The surface this nanobody covered on the Copia protein of the ant Ooceraea biroi was mostly helical, with loops at its edges. One helix displayed a tryptophan among histidines and other polar residues, and a neighbouring stretch added a lysine and a phenylalanine.

Target sequence: MEVRNNMIQGNEAVQHRRNKPKLPEIKLPSFNGEYTKWLFFKNSFETTIHQDNDLSVMQKHQYLVGVLEGEARKGVEGFTISNENYENAWQLLKDTYDNQTMIIGTHLNELLDVPVISKDNKADSLRQMIWHIKTHIASLKALSQPVEYWDTIVIHVAKKKLDFIEQRD

Starting nanobody: EVQLVESGGGLVQPGGSLRLSCAASDYTLSNYPVGWYRQAPGKGREFVAAILPGGYTDYADSVKGRFTISRDNSKNTVYLQMNSLRAEDTAVYYCAAYDIYGSGKIYWGQGTQVTVSS

The two are predicted to dock like this:
């Protein structure tokens, strides 16, 4: 009994040290503060880094600072890398960017104001307008918006853009 | 900086098949519409196929039933399976990604040659 317990403890200690791998090479999206990209970034970072119990909090903070750009990076640059400051920096990002109303609003604005992509090729411009509209609708559907009831107004907005383009040629 | 890299082109006999791949580094293709275009010598660039976030696909009439576009998000790669190839499919094939935010910029790959030789 005692000999088997010592072997188990010895094996457990050896396995524990051998099972602590170095920081893995993980491809993470960067985040620059664009609201429409927040949810994808948040989910990627949470599942890959934030929830990884094999990473220290200091390592998580280093990963976080390494993938932030632009306004998002400016928001957390004032935090010295530390255990307490990692959670504060992460919570600050969530408080700032985890705003579903703003994300929905951004997609709605893109849906209502479709850019002119190419003036030299009308077929490509129409195709790209359709891609733009369908993609933002898909994002709004993923945000639980009732997009199945919006066909008439979406078609109307698209027609007005087509009429505007024709008038300018 | 977005860079798209096409691969899978080559020489094939009529009726044969090829599978084109479009990959990106530092750019998540699953968030954007991705399309394939082609350009034969002396002709304009023409639309071939597209796949959108959410799974919608679209095809040029000339390739419907022969070509299939797909996406593997785990590999950050978009594929164009080309079956029943014909001489008129000979072209440089380009991958394109449409940026749905801001000005609507299109990112183009370098192209991969497909030659169908009878």
């Amino acid at each position: 009994m005692e000999v088997r317990n010592n072997m188990i403890q010895g094996n457990e200690a050896v396995q524990h040290r051998r099972n602590k791998p170095k920081l893995p090479e993980i491809k993470l999206p960067s985040f620059n503060g664009e609201y429409t990209k927040w949810l994808f970034f948040k989910n990627s970072f949470e599942t890959t880094i934030h929830q990884d119990n094999d990473l220290s909090v200091m390592q998580k903070h280093q990963y976080l600072v390494g993938v932030l750009e632009g306004e998002a990076r400016k928001g957390v640059e004032g935090f010295t890398i530390s255990n307490e400051n990692y959670e504060n920096a992460w919570q600050l990002l969530k408080d700032t960017y985890d705003n579903q109303t703003m994300i929905i609003g951004t997609h709605l604005n893109e849906l209502l104001d479709v850019p002119v992509i190419s003036k030299d090729n009308k077929a490509d411009s129409l195709r790209q307008m359709i891609w733009h509209i369908k993609t933002h609708i898909a994002s709004l559907k993923a945000l639980s918006q009732p997009v199945e009831y919006w066909d008439t107004i979406v078609i109307h907005v698209a027609k007005k853009k087509l009429d505007f383009i024709e008038q300018r040629d | 900086e977005v860079q798209l890299v096409e691969s899978g082109g080559g020489l094939v006999q009529p009726g044969g098949s090829l599978r084109l791949s479009c990959a990106a580094s530092d750019y998540t293709l699953s968030n954007y519409p991705v399309g394939w275009y082609r350009q034969a010598p002396g002709k304009g660039r023409e639309f071939v196929a597209a796949i959108l976030p959410g799974g919608y696909t679209d095809y040029a009439d000339s390739v419907k039933g022969r070509f299939t576009i797909s996406r593997d998000n785990s590999k950050n790669t978009v594929y164009l399976q080309m079956n029943s190839l014909r001489a008129e499919d000979t072209a440089v094939y380009y991958c394109a990604a449409y940026d749905i935010y801001g000005s609507g910029k299109i990112y183009w790959g370098q192209g991969t040659q497909v030659t169908v030789s009878s």

All structures and effects on binding described here were computed with a model, and none was measured. Residues are numbered sequentially along each chain, without an antibody numbering scheme. Mutations always refer to the binder, and each variant was built on the running best and compared with it.

The first mutation, P53I, replaced a CDR2 proline that rested against the target's Thr135. This variant was far less likely to bind, by the model, and had no reliable pose. Proline's compact ring restrains the backbone, so isoleucine may have loosened the loop or crowded the threonine.

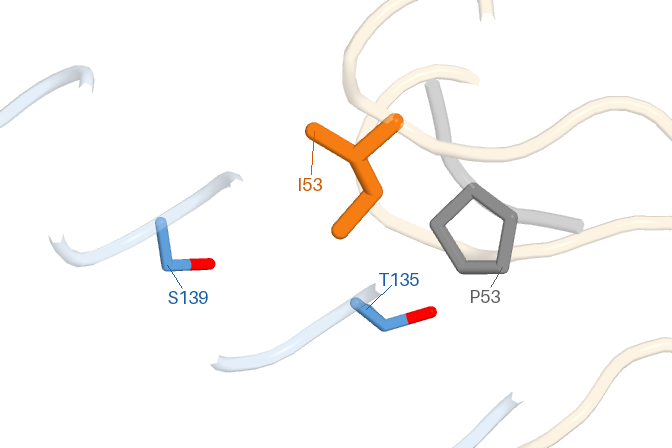
P53I near the target's Thr135 and Ser139, with the old side chain in gray, the new one in orange and target residues in blue. In every panel, a dashed line is a polar contact in that particular model; a bond that most other predictions lack is treated as absent in the text.

D26L/Y32F/Y98V changed two CDR1 residues that grazed the target's Lys27 and Lys37, respectively, and a CDR3 tyrosine that packed against its Ile117, Gln128 and His132, hydrogen bonding to the histidine. The result was a much poorer predicted binder, which the model could not place with confidence. Losing Tyr98 was the likeliest cause, since valine has neither its reach nor its hydroxyl, but that mutation was not tested alone.

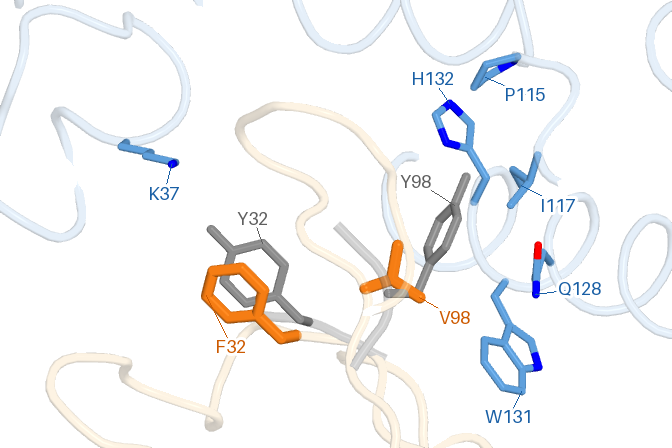
Y98V and Y32F, laid onto the earlier pose, with the target's Lys37, Ile117, Gln128 and His132.

I100V/G104L/I106L lay entirely in CDR3. Ile100 had packed on the target's Thr135 and His136, with a backbone hydrogen bond to the latter. Gly104 had skimmed the target's Pro115 and Ile117, and Ile106 had leaned on Ile117 and Gln128. The model rated this variant more likely to bind, and it became the running best. Val100 now sat against His132 and Thr135, Leu104 reached Pro115, and Leu106 kept Gln128, while the binder's Tyr101 left the target's His107. The smaller valine may have seated the loop differently, though the three effects could not be separated.

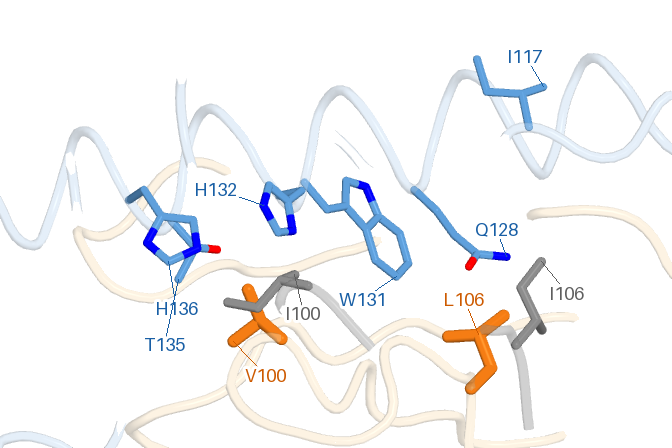
I100V and I106L beside the target's Ile117, Gln128, His132, Thr135 and His136.

Y101K put lysine in place of the CDR3 tyrosine, which at this stage packed against the target's His136. Binding became far less likely, by the model, and no dependable pose emerged. A flexible, positive chain was probably a poor substitute for a flat ring among histidines and near the target's Lys37.

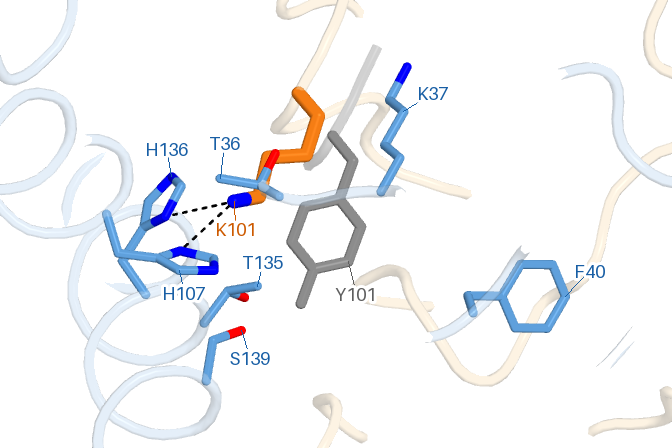
Y101K amid the target's Thr36, Lys37, His107 and His136.

In D26Y/Y56Q, the CDR1 aspartate had only brushed the target's Lys27, whereas the CDR2 tyrosine had lain against its Lys134. The pair made a poorer predicted binder. Tyr26 found no lasting partner, and Gln56 both packed on Lys134 and hydrogen bonded to it. That bond may not have repaid the loss of a ring along the lysine's hydrocarbon stem, or removing the aspartate may have carried its own cost.

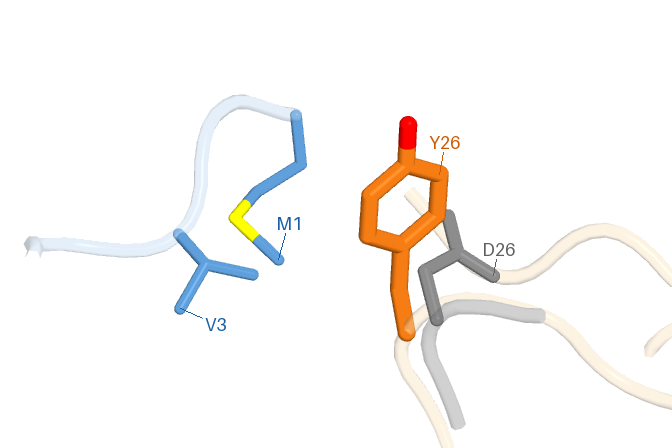
D26Y with the target's Met1 and Val3, the old binder laid onto the new pose.

G35Q added a side chain at the end of CDR1, where glycine had made slight contact with the target's Trp131. By the model, this variant was much less likely to bind, and its placement was uncertain. Glycine probably left room for the tryptophan and the binder residues around it, room that glutamine would fill.

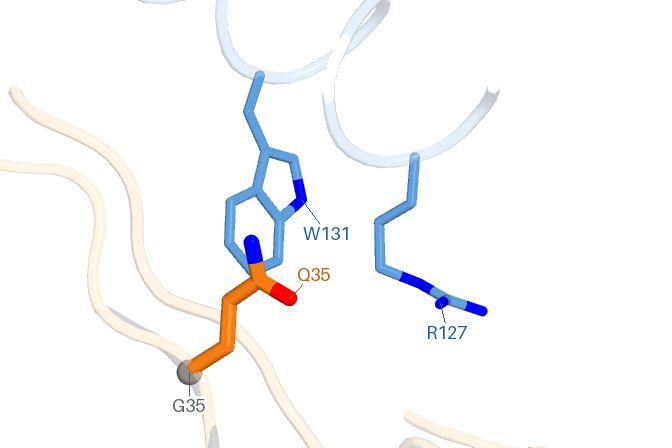
G35Q, laid onto the earlier pose, near the target's Arg127 and Trp131.

N31I/P33A altered two CDR1 residues, an asparagine packed on the target's Phe40 and a proline packed on its Trp131. A better predicted binder resulted and took over as the running best. Ile31 lay against both Lys37 and Phe40, while Ala33 hardly reached Trp131. CDR3 shifted too: Asp99 formed a salt bridge with the target's Lys37, and Tyr101 regained His107 and made a backbone hydrogen bond to Thr36. The binder's Tyr98 and Leu106 lost their packing on His132 and Gln128, respectively. Isoleucine plausibly suited the nonpolar patch formed by the phenyl ring and lysine stem, although alanine may also have helped the loops settle.

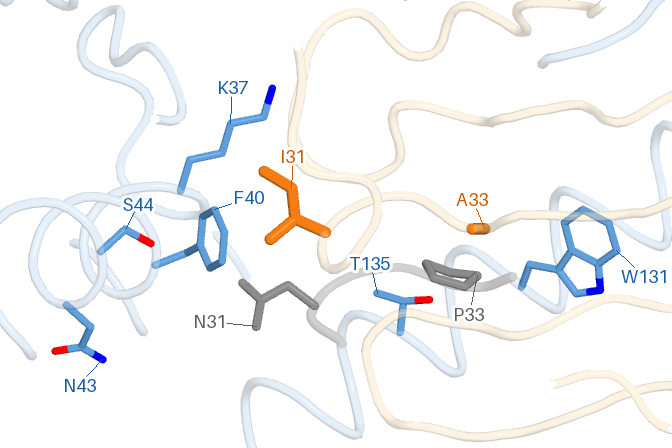
N31I and P33A with the target's Lys37, Phe40, Trp131 and Thr135.

Y101R replaced a tyrosine that by now packed against the target's Thr36, Lys37, His107, Thr135 and His136, and hydrogen bonded to Ser139 and, through its backbone, to Thr36. The variant was a far poorer predicted binder. Arginine kept a bond to Ser139 and the packing on Thr36 and His136, but lost the rest. As with lysine, a long cation seemed unable to fill a site that accommodated an uncharged ring.

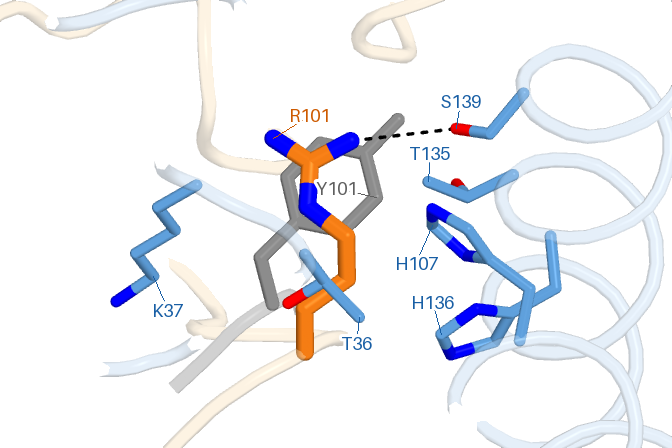
Y101R among the target's Thr36, Lys37, His107, Thr135, His136 and Ser139.

I31W/G54W introduced tryptophans at the isoleucine lying on the target's Lys37 and Phe40, and at a CDR2 glycine just within reach of its Ala138. The model judged binding less likely. Trp31 spread onto the target's Pro29, Ser30 and Phe41, and Trp54 covered Lys134, Thr135 and Ala138, each adding a hydrogen bond. However, the binder's Tyr101 lost His107 and its bond to Ser139. The added bulk may have bought peripheral contacts by displacing CDR3.

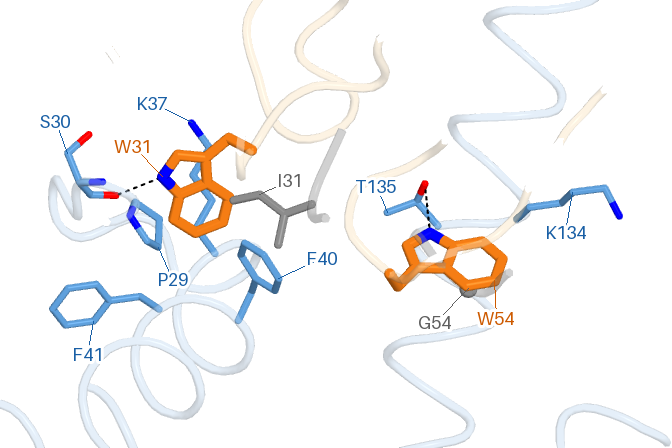
I31W and G54W beside the target's Pro29, Lys37, Phe40, Lys134 and Thr135.

G102V changed a CDR3 glycine that lightly touched the target's Glu34 and Lys37. Predicted binding was far poorer. Valine packed on Glu34, but the adjacent Tyr101 lost its hydrogen bonds to the target's Thr36 and Ser139. Glycine allows backbone angles that valine resists, and these may have been needed to aim the tyrosine.

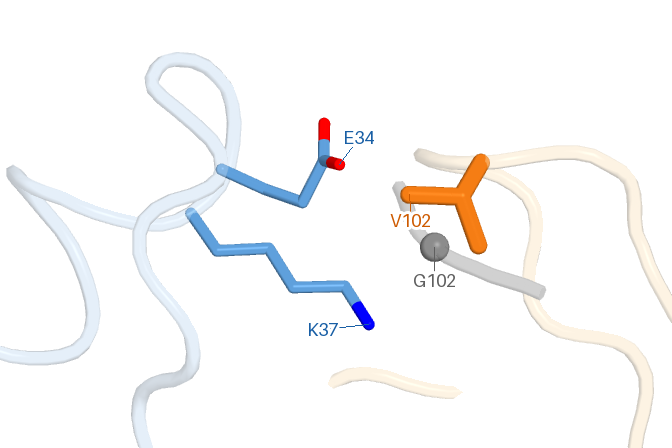
G102V next to the target's Glu34 and Lys37.

L104G restored the starting glycine in CDR3, removing a leucine that packed on the target's Pro115. This variant was more likely to bind, by the model, and became the running best. Gly104 only grazed the target's Ile117, so contacts did not explain the gain; the loop may simply have turned more easily. The leucine had evidently been dispensable here, despite arriving in a favorable group of mutations.

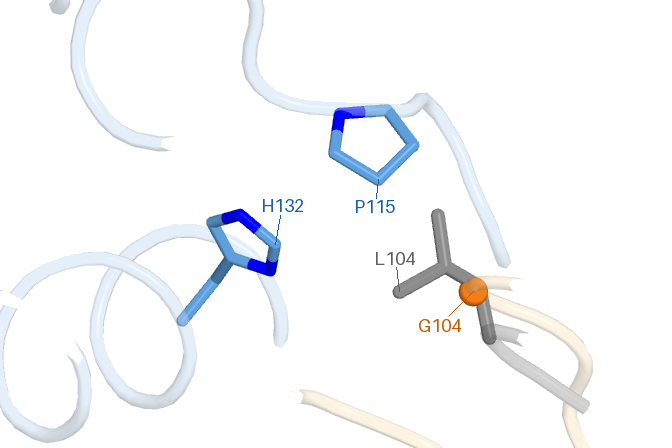
L104G with the target's Pro115 and His132.

L52S/Y101F/G102S shortened a CDR2 leucine packed on the target's Trp131 and Lys134, removed the Tyr101 hydroxyl that bonded to its Ser139, and replaced the glycine near its Lys37. The combination was a much poorer predicted binder, with no trustworthy pose. Lost nonpolar cover, a lost hydrogen bond or a more restricted backbone could each have been responsible.

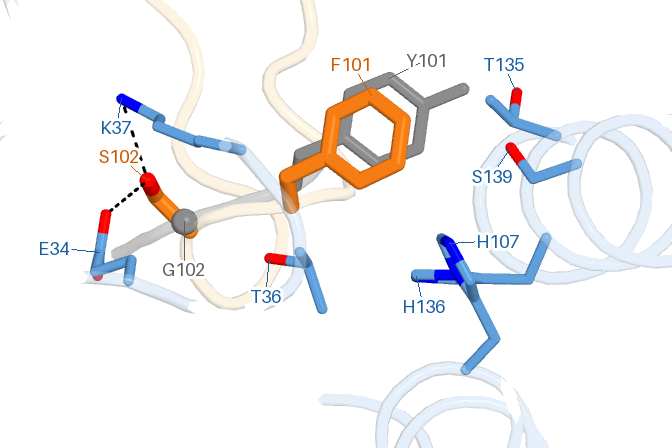
Y101F and G102S near the target's Glu34, Thr36, Lys37, His136 and Ser139.

I31N/Y32F returned asparagine to the position covering the target's Lys37 and Phe40, and changed a neighbouring tyrosine that had no stable target contact. The model found this variant far less likely to bind. Asn31 kept only Phe40, and Phe32 still had no steady partner. Other contacts formed along the edge, but the binder's Leu52 came off the target's Lys134. This fitted a preference for isoleucine at 31, without excluding a structural role for the Tyr32 hydroxyl.

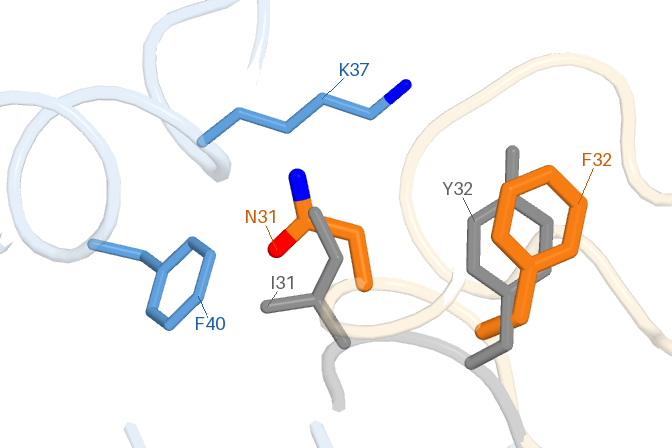
I31N and Y32F beside the target's Lys37 and Phe40.

I31N/D99K/L106D combined the same reversion with a charge reversal at the aspartate paired with the target's Lys37, and an acid in place of a leucine skimming its Ile117, Ser118 and Gln128. It gave a far poorer predicted binder. Asp106 hydrogen bonded to Gln128, but Asn31 scarcely met Lys37, the salt bridge vanished, and the binder's Tyr101 lost its bonds to Thr36 and Ser139. Charge repulsion between Lys99 and the target's Lys37 was one plausible contributor.

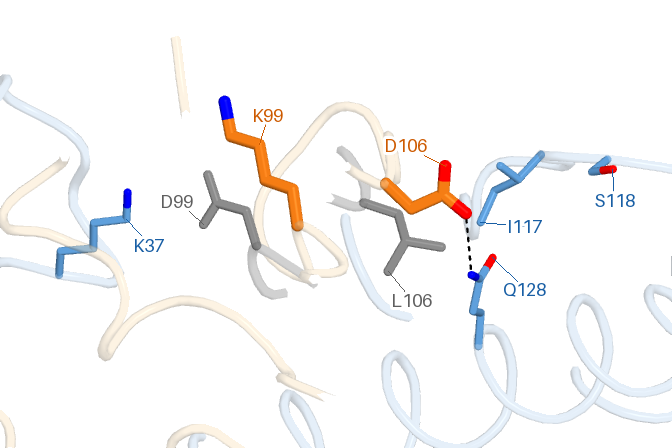
L106D and D99K with the target's Lys37, Ile117, Ser118 and Gln128.

L52P/D58E/G104D replaced the leucine on the target's Trp131 and Lys134, an aspartate at the fringe of Trp131, and the glycine near Ile117. Binding was much less likely, by the model, which settled on no clear pose. Proline could have distorted CDR2 and uncovered the tryptophan, though the other mutations may have shared the blame.

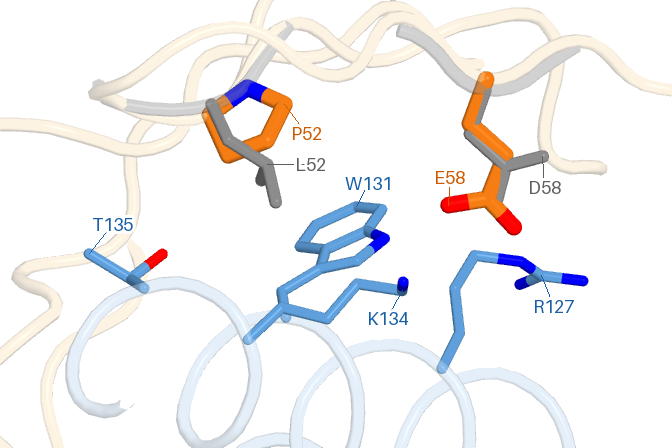
L52P and D58E, laid onto the earlier pose, near the target's Arg127, Trp131 and Lys134.

T28S/I31N trimmed a CDR1 threonine that brushed the target's Pro29 and Phe40, and again swapped out the isoleucine on Lys37 and Phe40. This was a far poorer predicted binder. Ser28 held no steady contact and Asn31 retained only Phe40, while the binder's Leu52 and Val100 lost Lys134 and His132, respectively. Every return to asparagine had now fared badly, which pointed to the value of Ile31, although none was made alone.

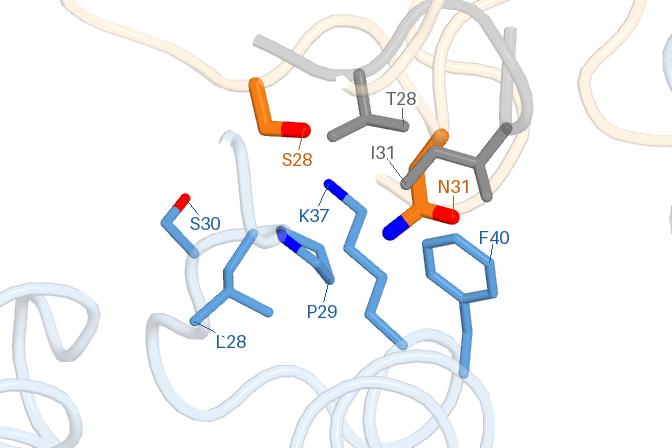
I31N and T28S alongside the target's Pro29, Lys37 and Phe40.

S30F/Y56S/Y101W changed a CDR1 serine at the edge of the target's Phe40, the tyrosine on its Lys134, and the tyrosine bonded to its Ser139. By the model, the variant was far less likely to bind. Phe30 packed on Phe40, Ser56 nearly lost Lys134, and Trp101 filled the tyrosine's site and reached Phe40 but made no hydrogen bond to Ser139. The extra aromatic packing apparently could not offset what the two tyrosines had supplied.

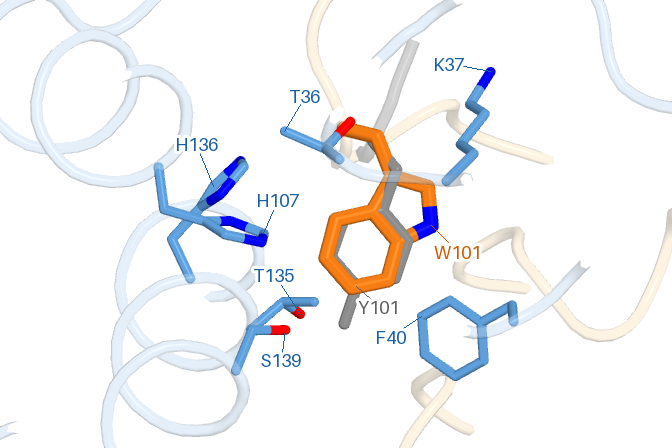
Y101W among the target's Thr36, Lys37, Phe40, His107, His136 and Ser139.

A50V/L52R/D58A altered three CDR2 residues around the target's Trp131: the alanine packed on it, the leucine bridged it and Lys134, and the aspartate grazed it. The variant was a much poorer predicted binder and lacked a convincing pose. Valine may have crowded the tryptophan, and arginine would have brought positive charge close to Lys134, but neither effect was isolated.

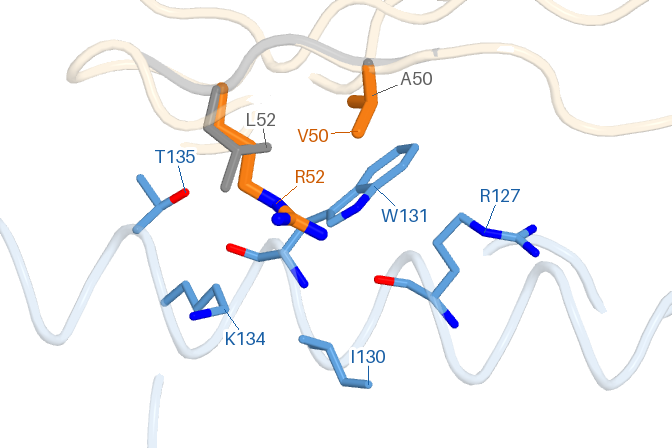
L52R and A50V, laid onto the earlier pose, with the target's Arg127, Trp131 and Lys134.

The best design overall was the one reached with L104G. It carried N31I/P33A/I100V/I106L relative to the start, with position 104 back at glycine. It was a far better predicted binder than the starting nanobody, and the model was confident of its interface.

Final sequence: EVQLVESGGGLVQPGGSLRLSCAASDYTLSIYAVGWYRQAPGKGREFVAAILPGGYTDYADSVKGRFTISRDNSKNTVYLQMNSLRAEDTAVYYCAAYDVYGSGKLYWGQGTQVTVSS

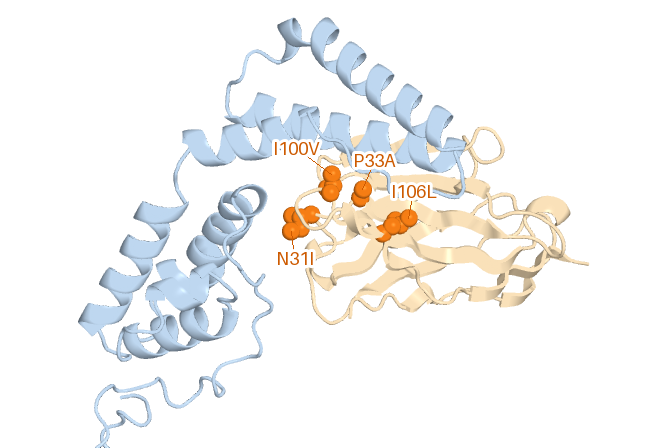
The final complex, with the target in pale blue, the binder in pale orange and side chains that differ from the start as orange spheres.

Against this target, the predictions favor a tyrosine at binder position 101, with its ring among the target's Thr36, Lys37, His107, Thr135 and His136 and its hydroxyl bonded to Ser139. Around it, they favor Tyr98 against the target's Ile117 and His132, an acid at 99 to pair with Lys37, and a compact nonpolar residue at 100 on His132 and Thr135. A medium-sized hydrophobe at 31 appears to suit the target's Lys37 and Phe40. The target's Trp131 and Lys134 are covered by the binder's Phe47, Ala50, Leu52 and Tyr56, with Pro53 alongside on Thr135.

The clearest evidence, from single mutations, favors keeping Pro53, keeping glycine at 35, 102 and 104, and avoiding positive charge at 101; the other preferences rest on combined mutations or modelled contacts. The predictions also discourage added bulk that gains contacts at the rim while pulling Tyr101 out of place.